Side-chain changes in a nanobody directed at the CheA HPt domain

A histidine that accepts a phosphoryl group in chemotaxis signalling was the most distinctive residue of the site examined here, on the helical HPt domain of chemotaxis protein CheA from Cereibacter sphaeroides. The binder was a 118-residue nanobody (VHH). All structures and changes in binding were computed by a predictive model, and none was measured in the laboratory.

Target sequence: MDQSDIRSAFFVECEDLMEALNEGLDRIEDTLDDGHDDETVNAVFRAVHSIKGGAGAFKLDALVRFAHQFETTLDALRAGRVSADPPLLALLHKAADRLSDLLQAA

Starting nanobody sequence: QVQLVESGGGMVQPGGSLRLSCAASGFSISTNGMSWVRRAPGKGPEWVSTIIGDGGTTNYADSVKGRFTISRDNAKNTLYLQMNSLKPEDTALYYCAAIDYDRSELHWGQGTQVTVSS

Predicted starting complex, target first:
């Protein structure tokens, strides 16, 4: 732990990034009937992107691979290639839980 | 080539202040994670503070909260650490470090010494 200088800082930031991610997913889910909230979708994407980038800097391969898959799905949502609906949000919440588990195991 | 150069260290009495600088070249600090880490005599490295993301989100170690402020000047590509109410326990070699999202790499400076003593 104490030999992972910035690595500890990265994991502290990941707590904030995960909070932003979960709040964003809740907000998207709360507004499904009102259409897409582009700003919230972008915020969710940016949180996962930052986790992926930092994980890459520390060579956390499993975390990078999963964050990349999550990011790809979020990019499809952001680009309008998939629609936000209850099955997708259920999948995204499960993905966020898995990302949290991977961060804790790193 | 990526380079981080720290400056601004020195000797100061308890209660005093110092401002550290870290000049970056070869990459942009505005889109990456930037941190200060310190290594006290006889101890391992200790994370101090990080500024990350477009909005400049900051975080601090509990031991420095309320006394230290991290900031950056994107136009000068320079990271700062304002250290107030300095204590002998803050004596350390202070390093600037970068999380380079584009290269997926970690970059370090050589450090600047801060000594706080009566």
């Amino acid at each position: 732990m104490d030999q992972s200088d910035i690595r500890s800082a990265f994991f502290v930031e990941c707590e904030d990034l995960m909070e932003a991610l979960n709040e964003g997913l809740d907000r998207i889910e709360d507004t499904l009937d009102d259409g897409h909230d582009d700003e919230t979708v972008n915020a969710v994407f940016r949180a996962v992107h930052s986790i992926k980038g930092g994980a890459g800097a520390f060579k956390l391969d499993a975390l990078v691979r999963f964050a990349h898959q999550f990011e790809t799905t979020l990019d499809a949502l952001r680009a309008g290639r998939v629609s936000a609906d209850p099955p997708l949000l259920a999948l995204l919440h499960k993905a966020a839980d898995r990302l949290s588990d991977l961060l804790q195991a790193a | 080539q990526v380079q981080l150069v720290e400056s601004g260290g020195g000797m100061v009495q308890p209660g005093g202040s110092l401002r550290l600088s870290c000049a970056a070249s070869g990459f942009s600090i505005s889109t990456n994670g930037m941190s200060w880490v310190r290594r006290a005599p006889g101890k391992g490295p200790e994370w101090v503070s990080t500024i990350i993301g477009d909005g400049g989100t900051t975080n601090y170690a509990d031991s420095v909260k309320g006394r230290f402020t991290i900031s950056r000047d994107n136009a000068k590509n320079t990271l700062y650490l304002q250290m107030n109410s300095l204590k002998p326990e803050d004596t350390a070699l202070y390093y600037c470090a970068a999380i380079d999202y584009d290269r997926s790499e970690l970059h370090w400076g050589q450090g600047t010494q801060v000594t706080v003593s009566s």

Residues were numbered sequentially along each chain, without an antibody numbering scheme. In each trial a script mutated the best binder so far, called the reference. The starting nanobody could not be placed reliably on the target, so its contacts were unknown.

Trial 1 made S104W + L106D in the binder's CDR3 loop, exchanging a small serine for a bulky aromatic and a leucine for an acid. The binder with these mutations was predicted to underperform the reference. Its placement was also uncertain, so no contact explained the loss.

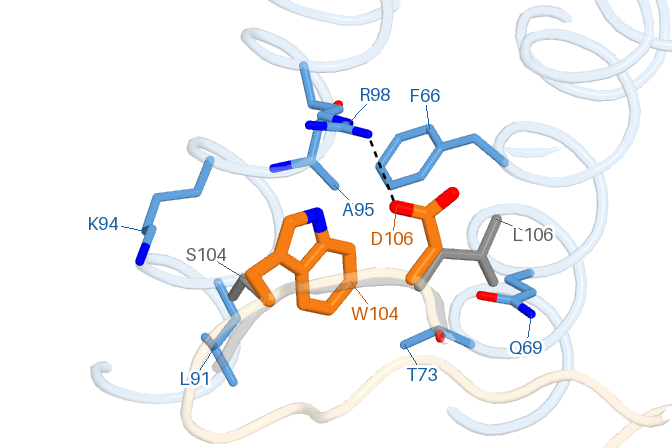
S104W + L106D near target F66, Q69, K94 and R98, with the old binder laid onto the new pose, old side chains in gray, new ones in orange and target residues in blue. Dashes in these pictures mark polar contacts in a single prediction; only those that persist from model to model count as bonds in the text.

Trial 2 combined Y101L + S104G, removing an aromatic ring and the serine side chain from CDR3. This variant was expected to bind the target more weakly than the reference. It had no dependable pose, and the two effects could not be separated.

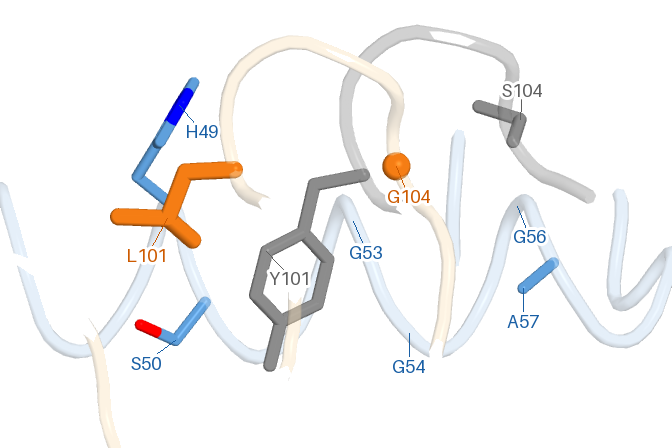
Y101L + S104G with target H49, S50, G53 and A57.

Trial 3 tested S104V alone, replacing the CDR3 serine with a branched, nonpolar residue. The model flagged it as probably looser than the reference. Valine restricts the backbone more than serine does, which may have disfavored the loop, although no reliable structure supported this.

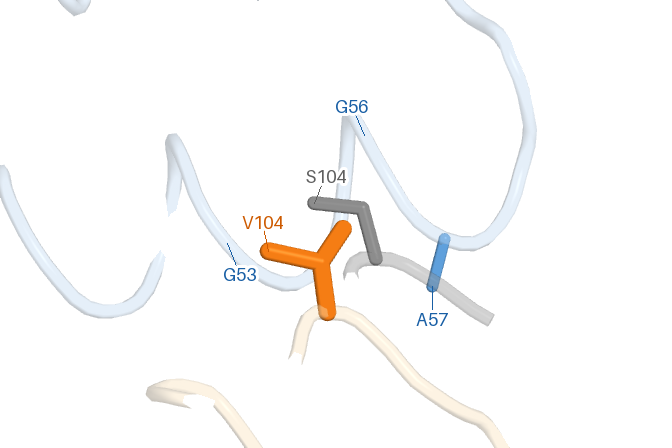
S104V with target G53, G56 and A57.

Trial 4 introduced I52Y in CDR2, putting a larger, aromatic side chain in place of isoleucine. When binding was computed, the variant bound less strongly than the reference. The extra bulk was a possible cause, but the interface remained undefined.

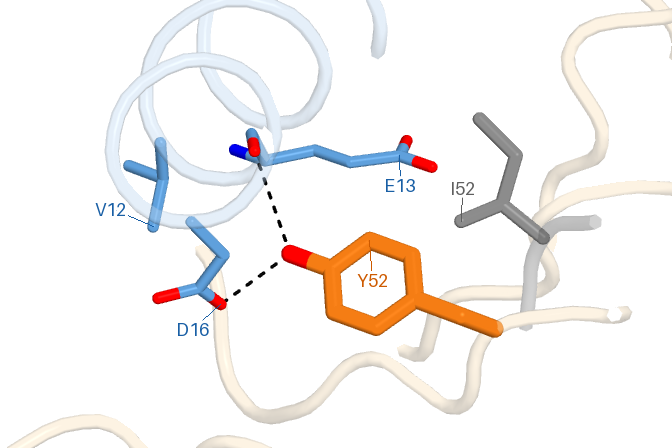
I52Y with target V12, E13 and D16.

Trial 5 made I99L + Y101S, moving the branch point of one CDR3 side chain and shrinking another. With both installed, the nanobody was predicted to be an inferior binder. No trustworthy contacts were available to assign the cost to either.

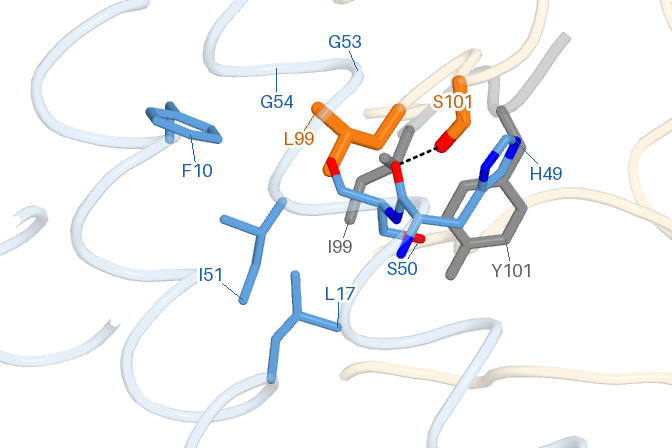
I99L + Y101S near target F10, L17, H49 and S50, with the old binder laid onto the new pose.

Trial 6 placed A97W at the base of CDR3, turning a methyl group into a large aromatic side chain. In the model, this binder matched the reference, and it was not kept. The added bulk did nothing evident to settle the nanobody on the target.

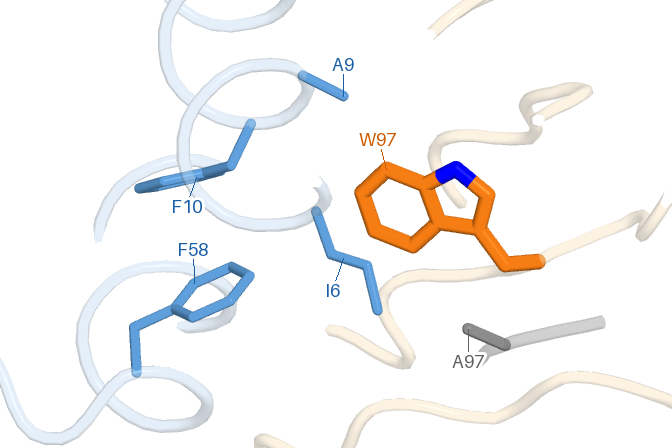
A97W with target I6, A9, F10 and F58.

Trial 7 paired I99L + S104R, reshaping the isoleucine and adding a long, positive side chain to CDR3. Weaker binding than that of the reference was expected of this variant. Its orientation was too uncertain to suggest why.

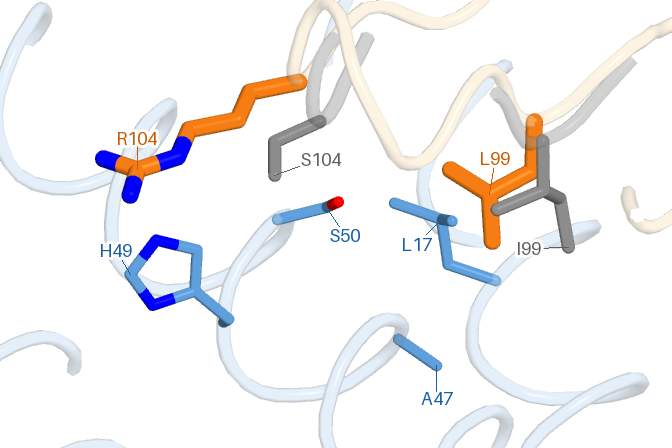
I99L + S104R near target L17, A47, H49 and S50, with the old binder laid onto the new pose.

Trial 8 tested Y101H, which gave CDR3 a smaller, more polar ring. The prediction marked it as probably looser than the reference. Although contacts could not be assigned, this single mutation suggested that tyrosine supplied something histidine could not, perhaps a broader packing surface.

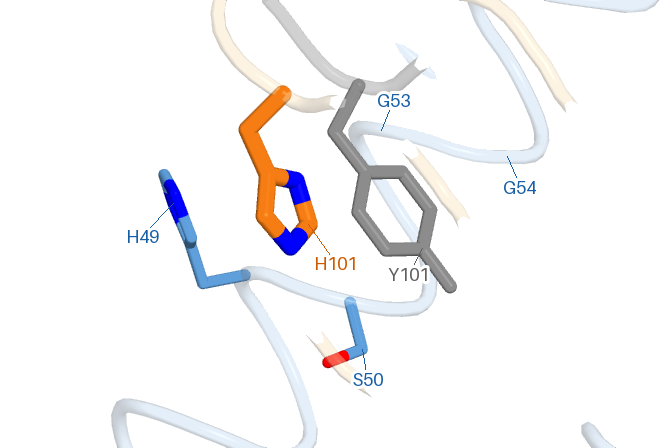
Y101H with target H49, S50, G53 and G54.

Trial 9 made S28T + I99V, adding one carbon in CDR1 and removing one in CDR3. By computation, the variant bound as strongly as the reference. These conservative mutations left the pose unresolved and were not carried forward.

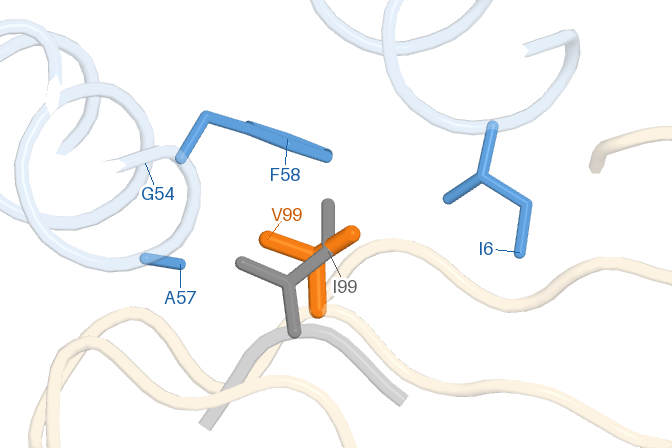
I99V with target I6, G54, A57 and F58.

Trial 10 exchanged an isoleucine in CDR1 for its isomer, I29L. With leucine installed, the nanobody was modelled as an equivalent binder. Size and hydrophobicity were preserved, which plausibly explained the tolerance. Placement was still unreliable, and the starting sequence remained the reference.

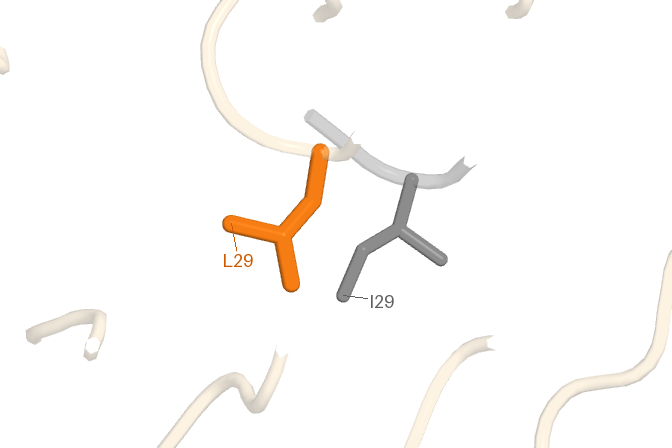
I29L, with no target residue close enough to be drawn.

Trial 11 combined T57R + S104G, replacing a CDR2 threonine and the CDR3 serine, neither of which had known contacts. This binder was predicted to outbind the reference and became the new one. It also took a well-defined pose, in which binder R57 formed a salt bridge with target D16 and the backbone of binder G104 hydrogen-bonded to that of target A57. Arginine's reach and charge presumably suited the acidic stretch of the helix, while glycine may have let the two main chains approach. Neither could be credited alone, and S104G had been part of a losing pair in trial 2.

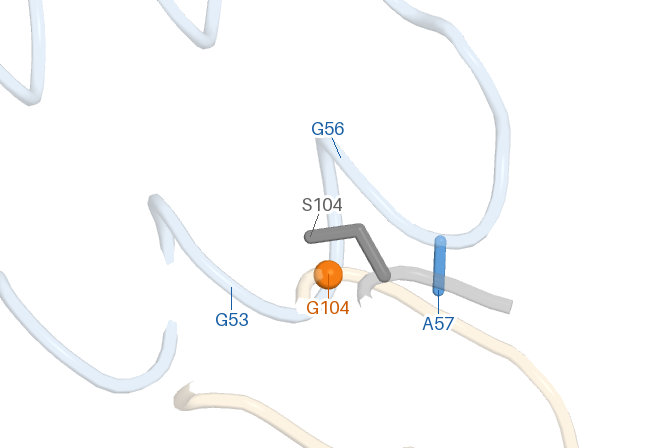
S104G with target G53, G56 and A57.

Trial 12 made I52N + N59H in CDR2, where the isoleucine had rested against target E13 and the asparagine had only grazed target V12. The variant was expected to bind just as tightly as the reference and was set aside. Both new residues hydrogen-bonded to target D16, and binder H59 also lay against target V12 and D16. In the framework, binder G44 and P45 gained backbone hydrogen bonds to target M1 and D2, respectively, and the proline met target Q3. Meanwhile binder Y95, Y101 and L106 lost their respective packing against target M1, G53 and Q3. The gains and losses may have cancelled, particularly as new hydrogen bonds must repay the cost of displacing water.

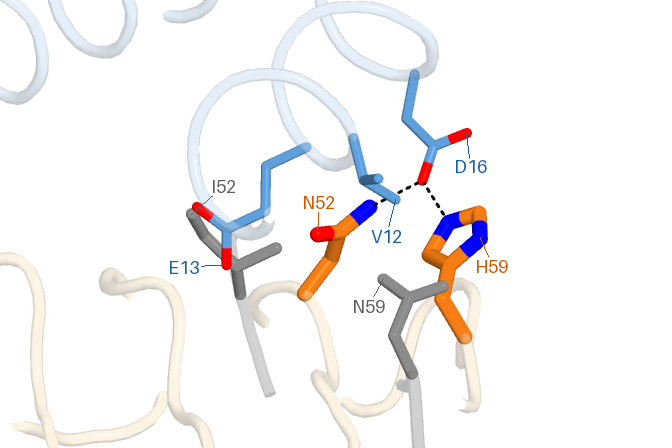
I52N + N59H with target V12, E13 and D16.

Trial 13 introduced G33F + I52A. The CDR1 glycine had made no consistent contact, and the CDR2 isoleucine had leaned on target E13. In the computed assessment, the variant bound far more strongly than the reference, and both mutations were carried forward. Binder F33 packed against target A9, F10 and E13, while binder A52 still reached target E13. The ring probably filled vacant space against the helix, covering a methyl group, another ring and the nonpolar stem of the glutamate. The smaller alanine may have made room for it, although this trial did not separate their contributions.

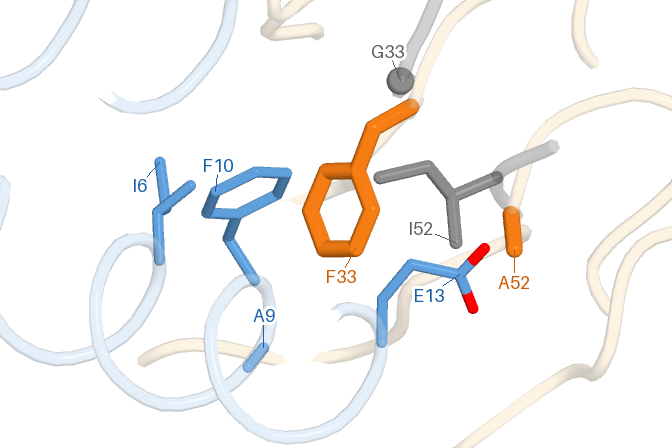
G33F + I52A with target I6, A9, F10 and E13.

Trial 14 made Y101S + G104Q in CDR3. The tyrosine had lain across target F10, S50, G53 and G54, and the glycine had held the backbone hydrogen bond to target A57. The model flagged the pair as probably looser than the reference. Binder S101 only brushed target H49, S50 and G53. Binder Q104 kept the backbone bond and touched target G56, and binder I99 gained contact with target G54. The bond therefore did not require glycine, and lost aromatic packing seemed the likelier cause, though a cost from glutamine was not excluded.

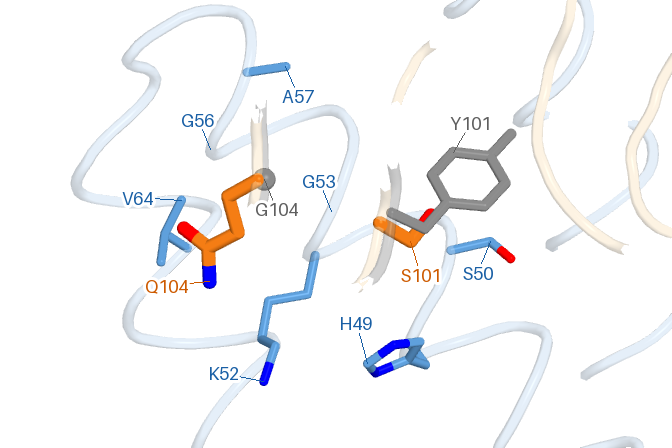
Y101S + G104Q with target H49, S50, G53, G56 and A57.

Trial 15 combined I99L + Y101H in CDR3. The isoleucine had packed against target F10 and F58, and the tyrosine against target F10, S50, G53 and G54. With these mutations installed, the nanobody was predicted to be a far inferior binder. It could no longer be placed reliably, so its new contacts were unknown. Disturbing two neighbors of target F10 at once may have undermined the hydrophobic center of the interface. Y101H had been unfavorable by itself in trial 8, whereas the share of I99L was unresolved.

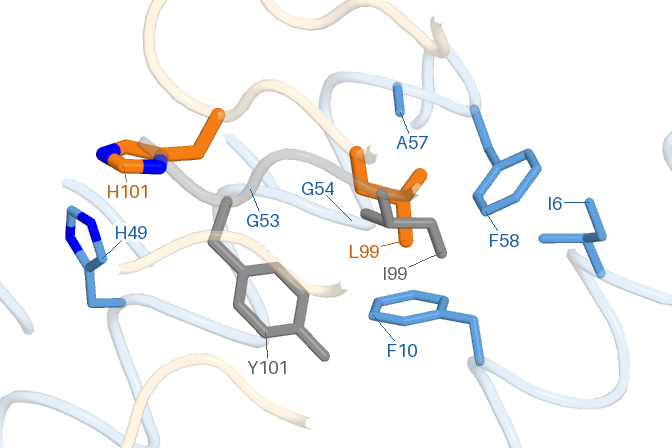
I99L + Y101H with target F10, H49, G53, G54 and F58.

Trial 16 tested G55E, adding an acid at a CDR2 position that had no persistent contact with the target. The binder with G55E outbound the reference in the prediction and replaced it. The glutamate made no lasting contact either, but binder R57 gained a salt bridge to target E13 alongside that to target D16. The benefit was thus probably indirect. Replacing a flexible glycine may have steadied the loop and positioned the arginine, though the contacts did not establish a mechanism.

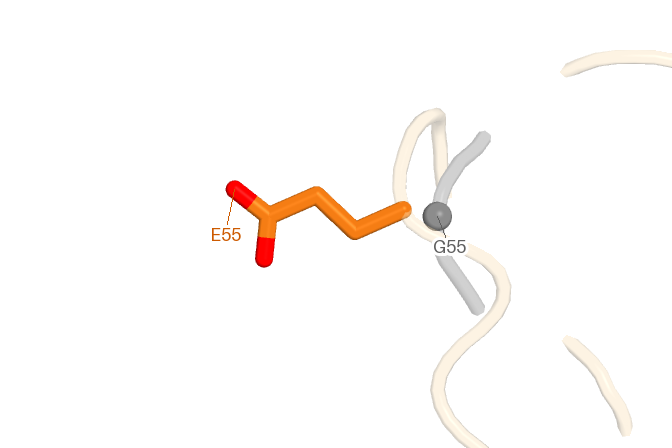
G55E, with no target residue near enough to be shown.

Trial 17 made Y101S alone, at the CDR3 tyrosine that covered target F10, S50, G53 and G54. The variant was expected to hold the target more weakly than the reference. The serine again made only glancing contact with target H49, S50 and G53. New packing of binder D54 against target R46, and of binder I99 against target G54 and A57, did not compensate. Glycines leave a flat, open patch on a helix, which a broad ring could probably cover better than a short side chain. This agreed with the poorer predictions for variants carrying leucine or histidine here.

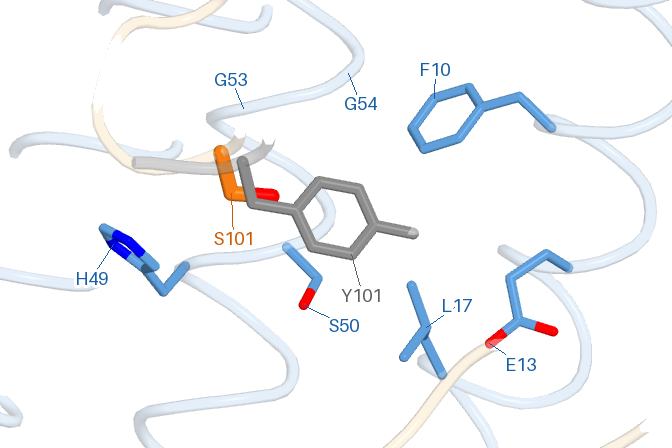
Y101S with target F10, H49, S50, G53 and G54.

Trial 18 tested F33A, at the CDR1 ring that sat against target A9, F10 and E13. The prediction marked it as probably much looser than the reference. Binder A33 scarcely reached target E13, binder I99 and Y101 both lost contact with target F10, and binder R57 lost its salt bridge to target E13. A new hydrogen bond from binder Y101 to target E13 and packing of binder L106 against target F58 did not make up the difference. This mutation isolated the importance of the phenylalanine, which appeared both to provide packing and to hold neighboring contacts in register.

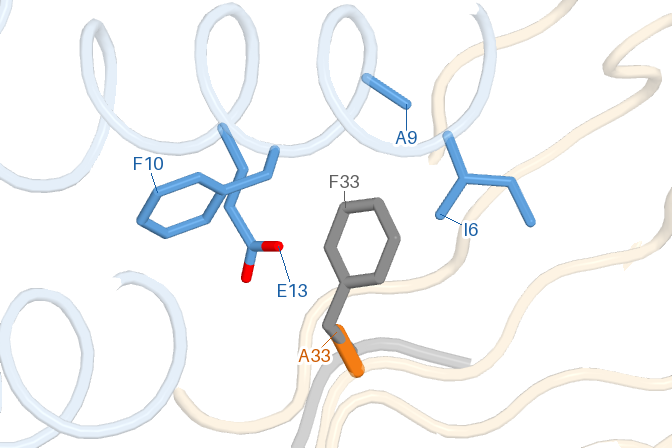
F33A with target I6, A9, F10 and E13.

The best design overall was that of trial 16, which carried G33F + I52A + G55E + T57R + S104G. It had a confidently modelled interface and was predicted to bind far better than the starting nanobody.

Final nanobody sequence: QVQLVESGGGMVQPGGSLRLSCAASGFSISTNFMSWVRRAPGKGPEWVSTIAGDEGRTNYADSVKGRFTISRDNAKNTLYLQMNSLKPEDTALYYCAAIDYDRGELHWGQGTQVTVSS

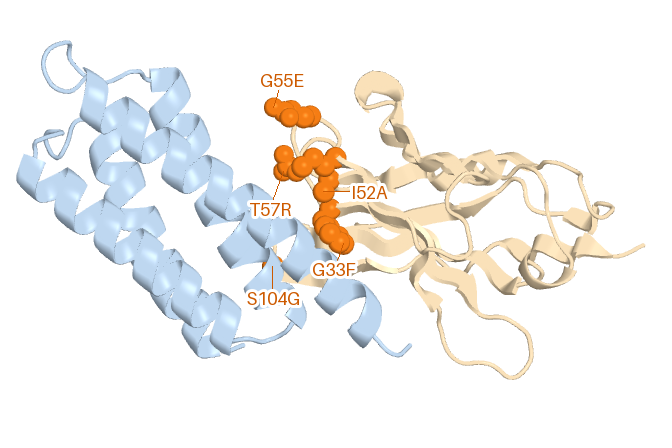
The whole final complex, with the target in pale blue, the binder in pale orange and the side chains that differ from the start as orange spheres.

Taken together, the predictions favored a binder that surrounded target F10 with large, hydrophobic side chains: phenylalanine at position 33, isoleucine at 99 reaching target F58, and tyrosine at 101 lying over target G53 and G54. Around this center they favored binder R57 paired with target E13 and D16, a small alanine at 52 accompanying binder F33, and glutamate over glycine at 55. Binder G104 supplied a backbone bond to target A57, and binder D102 hydrogen-bonded to target H49. Binder V37, P45, W47, Y95, L106 and W108 covered the target's N-terminal segment, although neither they nor binder D102 were tested individually.

Extra hydrogen bonding from binder positions 52 and 59 brought no predicted gain. The predictions disfavored tyrosine at 52 and valine at 104 in the starting nanobody, as well as every pair containing leucine at 99 or a large residue at 104. Most clearly, they favored keeping the broad aromatic rings at 33 and 101 and avoiding smaller side chains at either position.